Student: A tryptophan on a loop marks this site on 8-oxo-dGTP diphosphatase from Bacillota. How does a 66-residue minibinder meet it?

The target sequence: MSKSEKAVFTNMCMIYDDNGKILVQNRLNPNWAGVTFPGGHVNKDESFSYSVIREVYEETGLTIKSPELCGIKQFQNMEDERYIVLLYKTKKFEGELQSSQEGNVFWIQRKDLFNYNLANDFEKMLEVFESENISELYYHKEEETLQSKLL

The starting binder: DEEFKAYRREVVDRFNRGEITEEELKDLLRDFLRDELGYSDKDIRFIVNYLVQGQKASEYFGEERR

Predicted structure:
Amino acid sequence: MSKSEKAVFTNMCMIYDDNGKILVQNRLNPNWAGVTFPGGHVNKDESFSYSVIREVYEETGLTIKSPELCGIKQFQNMEDERYIVLLYKTKKFEGELQSSQEGNVFWIQRKDLFNYNLANDFEKMLEVFESENISELYYHKEEETLQSKLL
Amino acid sequence: DEEFKAYRREVVDRFNRGEITEEELKDLLRDFLRDELGYSDKDIRFIVNYLVQGQKASEYFGEERR
């Protein structure tokens, strides 16, 4: 058995405040449409924490601080790579919002989130962001379909 | 099957860029599996469903858009 594998590391960050607001992104690409959180790929030779800070700045214009790792989403993808989404949250941020060409970023009340069209399986990722006792969204093949677990 | 893997990467990249719809992606994959590889209709249905589910499970961050 191999002791190593190919992997893809990505991140996503829930940015929130004391007033019940969360920062969301609504993507313009119709094949990836829906409300989600900002994030992106981890570059070679950067820390996971720096990567999510960089991605949030690039996508939103905000500089976040002290991102907290809440858990992961992970599975073996079609290219036989370990696909990992590092799920962060923080209420420490500064700067002024600027939307990117990927889509608009804007604040909403958390209670209104389910009134929006959500990105694929975003409600499952919210369980990891918001539940202290769930740290993983894991997909696996079961028979002929892809199944998921919150762990 | 390296030919299918290469074709799959090409059409999935087009889907991710928004150049084709999900239904067009499924049709392209079905046609290749049937016409080039001779898979049965039953096997094609399972393979294509699994591939599309797997692609949608990825968090596509628009690498081209960064």
């Amino acid at each position: 058995m191999s002791k190593s594998e190919k992997a893809v590391f990505t991140n996503m960050c829930m940015i929130y405040d004391d007033n019940g607001k969360i920062l969301v992104q609504n993507r313009l690409n119709p094949n990836w449409a829906g409300v989600t959180f900002p994030g992106g790929h981890v570059n070679k030779d950067e820390s996971f924490s720096y990567s999510v800070i960089r991605e949030v700045y690039e996508e939103t214009g905000l500089t976040i601080k002290s991102p907290e790792l809440c858990g992961i989403k992970q599975f073996q993808n079609m290219e036989d790579e370990r696909y990992i989404v590092l799920l962060y949250k923080t209420k420490k941020f500064e700067g002024e919002l600027q939307s990117s060409q990927e889509g608009n970023v804007f604040w909403i009340q958390r209670k209104d989130l389910f009134n929006y069209n959500l990105a694929n399986d975003f409600e499952k990722m919210l369980e990891v962001f918001e539940s202290e006792n769930i740290s993983e969204l894991y997909y696996h093949k079961e028979e002929e379909t892809l199944q998921s677990k919150l762990l | 099957d390296e030919e299918f893997k290469a074709y799959r990467r090409e059409v999935v990249d087009r889907f991710n860029r928004g150049e084709i719809t999900e239904e067009e992606l499924k049709d392209l994959l079905r046609d290749f599996l049937r016409d080039e590889l001779g898979y049965s209709d039953k096997d094609i249905r399972f393979i294509v469903n699994y591939l599309v589910q797997g692609q949608k499970a990825s968090e596509y961050f628009g690498e081209e858009r960064r």

Tutor: The binder's first helix touches target loops around that tryptophan, Trp32, and around Met78. Its third helix and the following loop lie across the target's strands. All structures and outcomes here are computed, not measured. Each trial mutates the parent, the best binder so far.

Student: What do R8A, F46L and Y50Q do?

Tutor: Predicted affinity falls sharply. In the parent, Arg8 hydrogen-bonds to the target's Met78 backbone and forms a salt bridge with its Glu79. Binder Phe46 rests on target Glu144, and binder Tyr50 on target Lys141 and Leu146. The variant has no reliable pose, so no single mutation can be blamed.

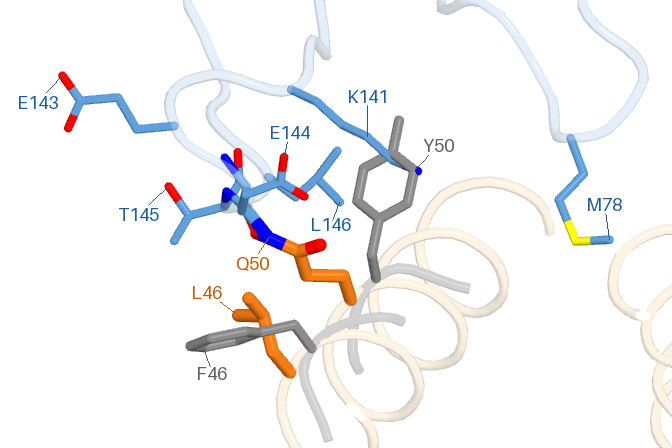
Y50Q and F46L near target Lys141, Glu144 and Leu146, with old side chains gray, new ones orange and target residues blue. These views use one predicted model apiece and draw its polar contacts as dashes; the text goes by what most predictions agree on, which may be fewer bonds.

Student: And T21D?

Tutor: It is predicted to be harmless. Threonine and aspartate alike only graze target Asn31 from this loop position. The parent stays.

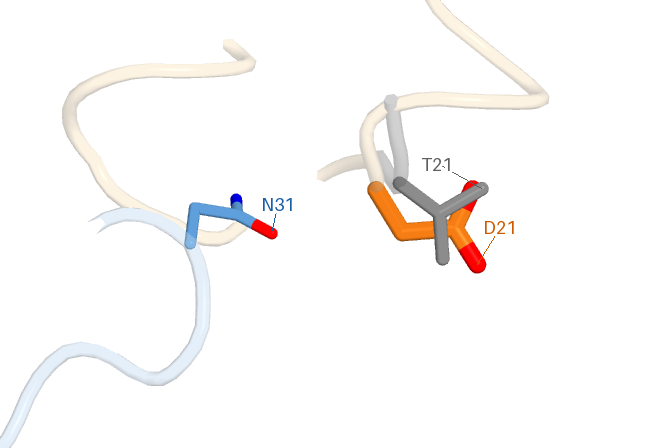
T21D beside target Asn31.

Student: What about R8I with E63L?

Tutor: The pair is expected to hurt badly. Isoleucine cannot replace the arginine's salt bridge to target Glu79, while binder Glu63 has no steady contact to lose. That suggests position 8, but the variant cannot be placed confidently and neither mutation is isolated.

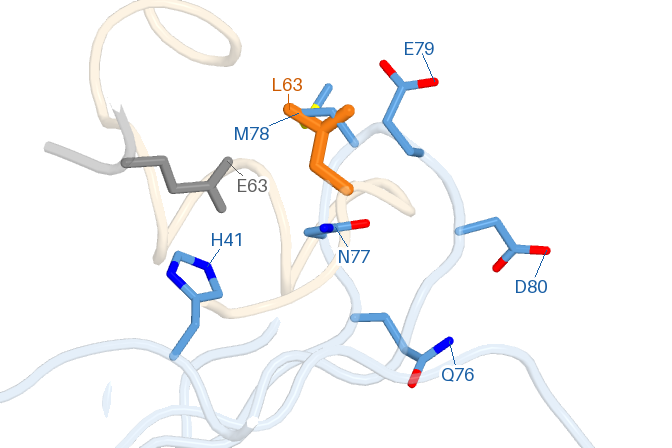
E63L laid onto the parent's pose, with target His41, Met78 and Glu79.

Student: R17N and I20V?

Tutor: Predicted affinity hardly moves, and neither is kept. Binder position 17, in the first helix, still just brushes target Asn29. Loop position 20 bonds to target Asn31 through its backbone, which valine supplies equally well.

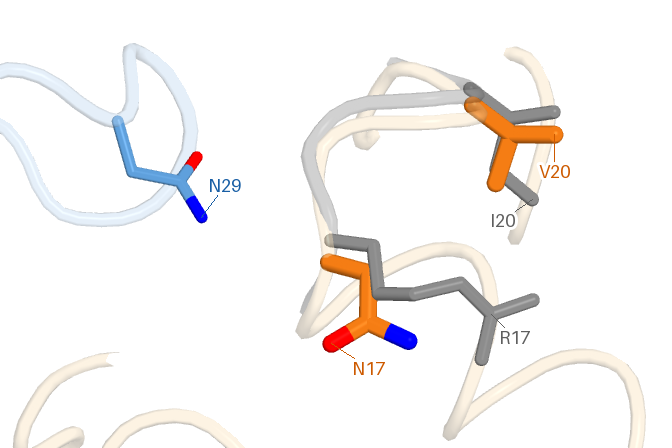
I20V and R17N near target Asn29.

Student: How do S58H, E59F and E63V fare?

Tutor: The calculation strongly disfavors them and gives no dependable pose. In the parent's last loop, Ser58 touches target Tyr83. Binder Glu59 lies against target Met12, Val85 and Met125 and pairs with the target's Lys73. Phenylalanine removes that charge and adds bulk, a possible cause.

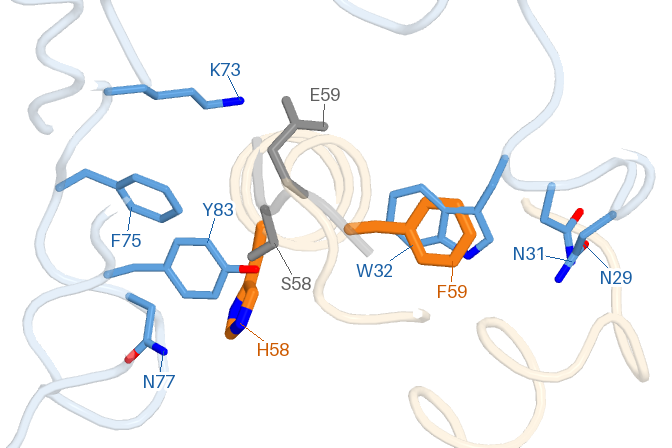
E59F and S58H laid onto the parent's pose, with target Trp32, Lys73 and Tyr83.

Student: Y50F with K56I?

Tutor: The predicted effect is strongly negative, with no trustworthy pose. In the third helix, binder Tyr50 loses only its hydroxyl, and binder Lys56 meets target Asn120 through backbone that isoleucine also has. The parent's contacts do not explain this loss.

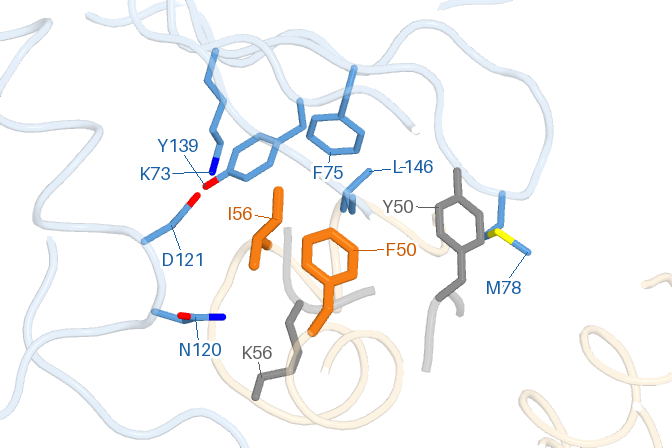
K56I and Y50F with target Asn120, Tyr139 and Leu146.

Student: What happens with T21D, S58H and Y60G?

Tutor: Predicted affinity rises, and this becomes the parent. Where serine touches only target Tyr83, the larger His58 also reaches target Trp32, Phe75 and Asn77, hydrogen-bonding to the last. Binder Gly60 gives up tyrosine's packing against target Trp32 and its backbone bond to target Arg27, which binder Phe61 now leans on. Binder Asp21 remains peripheral. The histidine plausibly helps, though it is not tested alone.

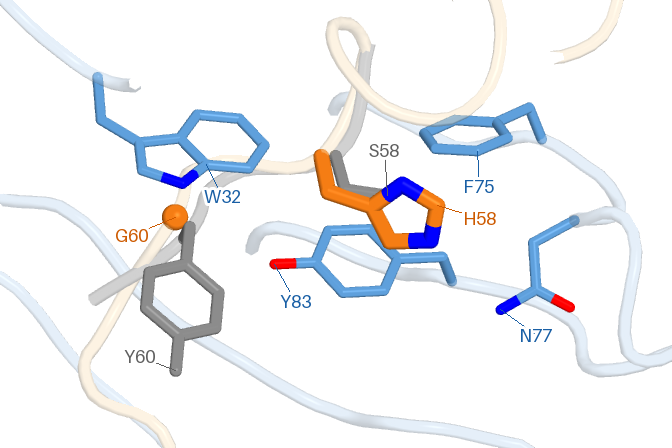
S58H and Y60G with target Trp32, Phe75, Asn77 and Tyr83.

Student: G18F, E59L and G60F?

Tutor: They are predicted to be very harmful, leaving no convincing pose. Leucine cannot form Glu59's salt bridge to target Lys73. Both binder glycines sit in loops and only skim the target, so large rings might crowd it or restrict the backbone.

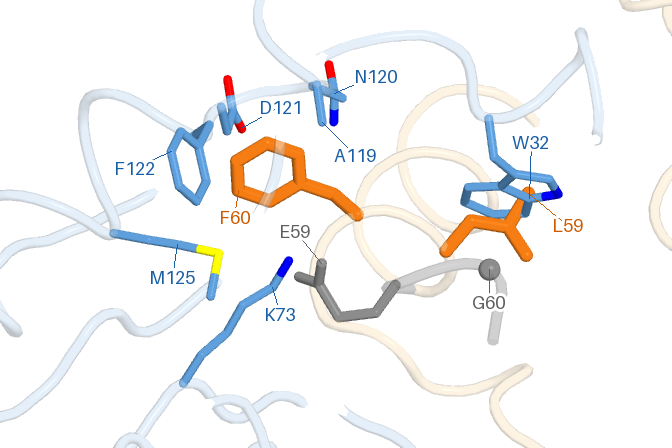
E59L and G60F laid onto the parent's pose, with target Trp32, Lys73 and Met125.

Student: What about L51F, A57Y and E59F?

Tutor: Predicted affinity falls steeply, and the placement is uncertain. In the parent's third helix, Leu51 touches target Met78, and little Ala57 fits against target Phe75 and Tyr139. Aromatic replacements may overfill those spaces, while binder position 59 again loses its charge.

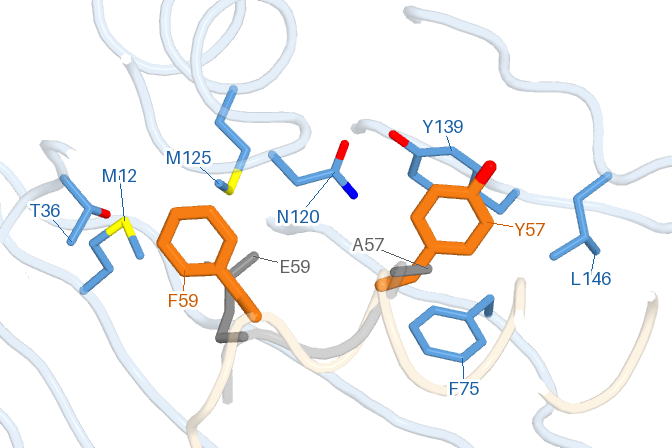
E59F and A57Y with target Met12, Phe75, Met125 and Tyr139.

Student: R8A, Y50F and G54I?

Tutor: The predicted effect is neutral, so the parent stays. Binder Ala8 loses the links to target Met78 and Glu79, while Phe50 keeps the tyrosine's packing. Binder Ile54 presses against target Phe75, Asn77, Met78 and Leu146, where glycine makes little contact, and binder His58 lets go of that asparagine. Gains and losses may cancel. Since Phe50 is tolerated here, K56I looks the likelier problem in the earlier pair.

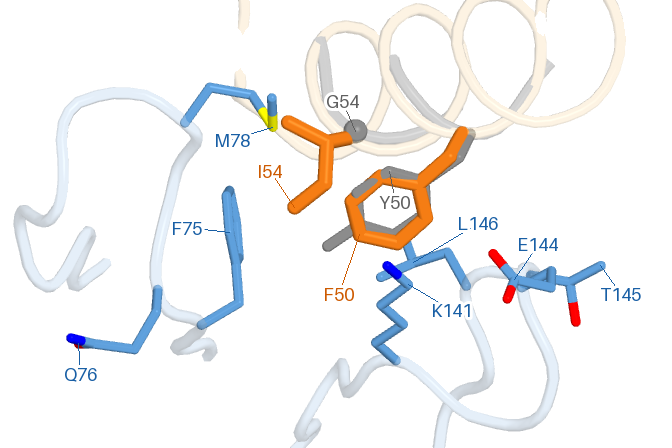
Y50F and G54I with target Phe75, Met78, Lys141 and Leu146.

Student: And G54L alone?

Tutor: It is favored by the calculation and joins the parent. From the third helix, leucine reaches target Phe75, Asn77, Met78 and Leu146, probably filling a largely hydrophobic gap that glycine leaves. Binder His58 trades its contacts with target Asn77 and its packing on target Trp32 for a backbone bond to that tryptophan, so the asparagine bond appears dispensable.

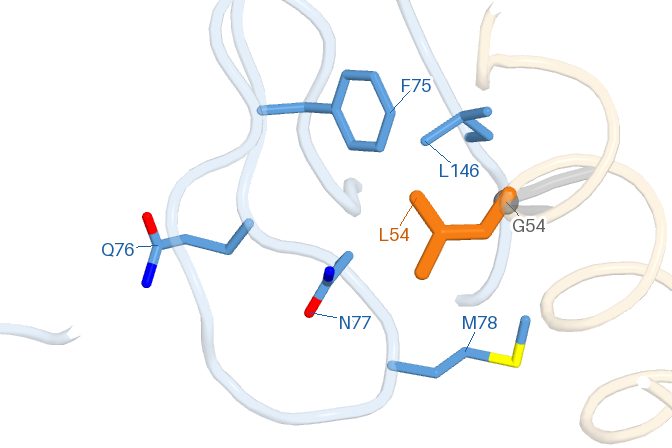
G54L among target Phe75, Asn77, Met78 and Leu146.

Student: What does F46L do by itself?

Tutor: Predicted affinity stays about level, and the mutation is not kept. Leucine makes less contact with target Glu144 than the ring does, apparently at little cost. This suggests that F46L is not the main problem in the first trial.

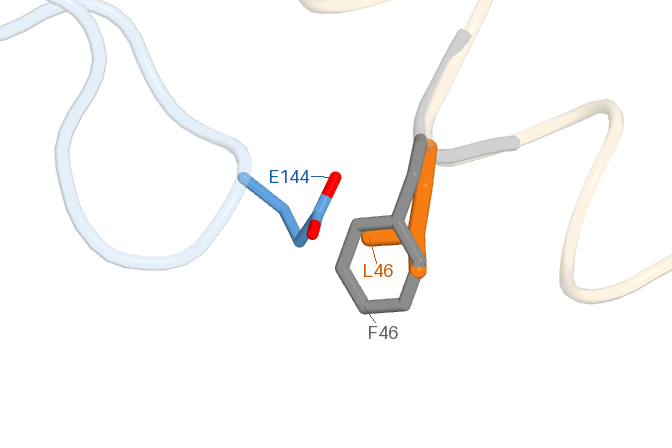
F46L beside target Glu144.

Student: Q55I, E59P and G60Y?

Tutor: Together they are predicted to be harmless, and the parent is unchanged. Binder Pro59 keeps contact with target Tyr83 and Val85 but loses this parent's salt bridges to target Arg27 and Lys73. Binder Ile55 adds packing against target Trp32, and binder Tyr60 engages target Arg27, Asn29 and Trp32. These gains may compensate, or proline may suit the loop's shape. Either way, the charge at position 59 is not indispensable.

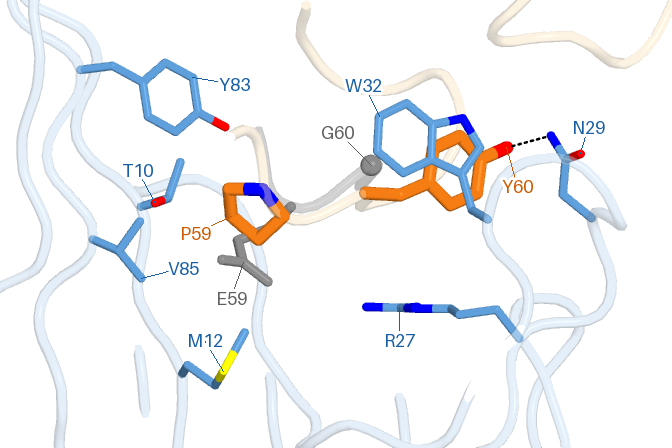
E59P and G60Y with target Arg27, Trp32, Tyr83 and Val85.

Student: F15I, L54E and E63H?

Tutor: This set is expected to hurt greatly, and no reliable pose emerges. Glutamate puts a charge where binder Leu54 meets mostly nonpolar groups, which is probably costly. The binder also loses Phe15's ring against target Asn31 and Trp32, and Glu63, which in this parent bonds to target His41, so the blame may be shared.

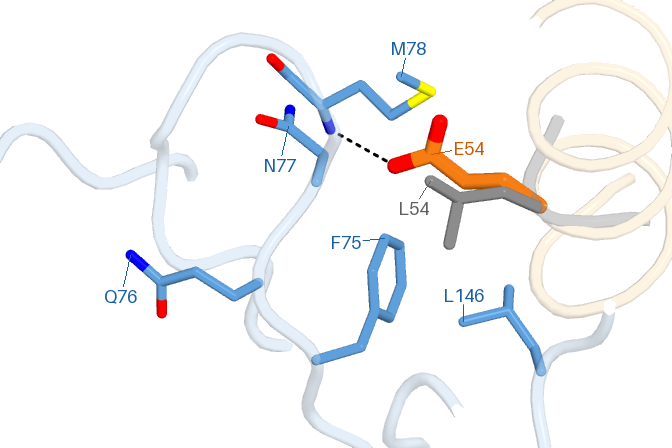
L54E with target Phe75, Met78 and Leu146.

Student: How about R8A, Y50Q and E59F?

Tutor: The predicted effect is heavily negative, with the binding mode unresolved. The mutations remove the binder's charged partners for target Glu79, Arg27 and Lys73 at positions 8 and 59, along with the ring lying on target Lys141, Thr145 and Leu146. Weakening several separate contact patches may be too much.

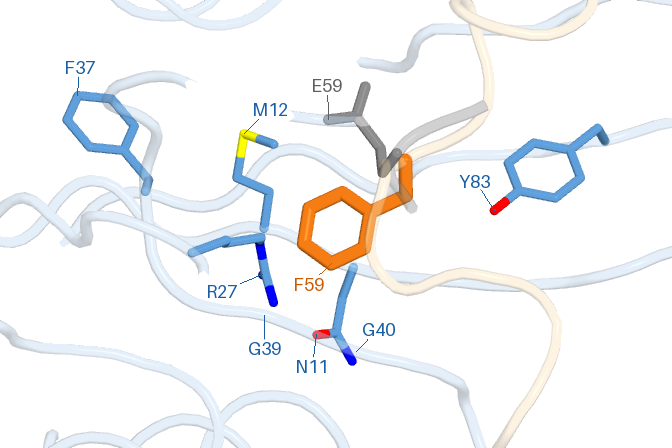
E59F with target Met12, Arg27 and Tyr83.

Student: And Q53D with Q55I?

Tutor: They are expected to help, and both are kept. In the third helix, Asp53 touches target Leu146 as glutamine does. Binder Ile55 retains target Met78 and adds target Trp32, nonpolar neighbors that suit isoleucine. That may explain the gain, although neither mutation is isolated and some contacts elsewhere disappear.

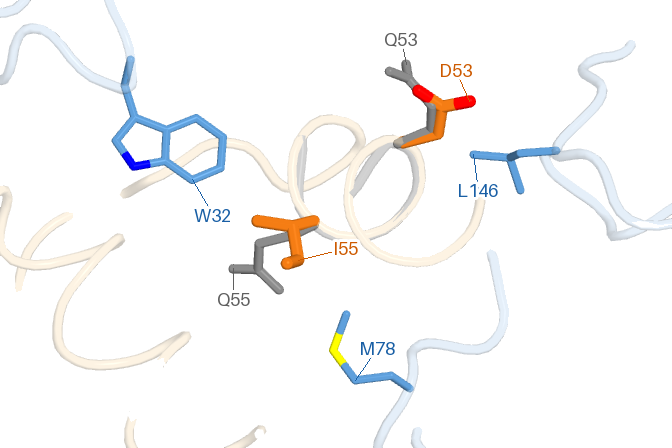
Q55I and Q53D with target Trp32, Met78 and Leu146.

Student: Which design ranks highest overall?

Tutor: This one, carrying T21D, Q53D, G54L, Q55I, S58H and Y60G. Its predicted affinity is far above the starting binder's, and its interface is modelled with confidence.

Its sequence: DEEFKAYRREVVDRFNRGEIDEEELKDLLRDFLRDELGYSDKDIRFIVNYLVDLIKAHEGFGEERR

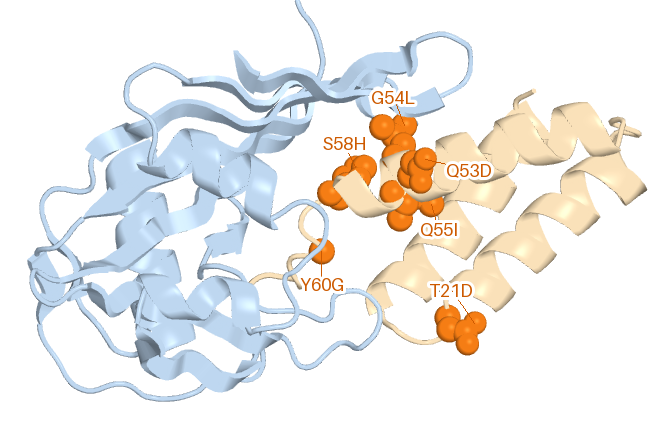
The final complex, with the target pale blue, the binder pale orange and side chains that differ from the start as orange spheres.

Student: So what does this target want from a binder?

Tutor: The predictions favor hydrophobic coverage of target Trp32, Phe75, Met78 and Leu146. The clearest evidence is for binder Leu54, while Ile55 and His58 are supported only in combinations. The best binder also keeps Arg8 and Arg9 against target Glu79, aromatic rings at 15, 50 and 61, Lys56, a small Ala57, and Glu59 beside target Lys73. Binder positions 17, 20, 21 and 46 tolerate the substitutions tried.

The predictions disfavor combinations that give the binder glutamate at 54, phenylalanine or leucine at 59, tyrosine at 57 or isoleucine at 56, though none of these is tested alone.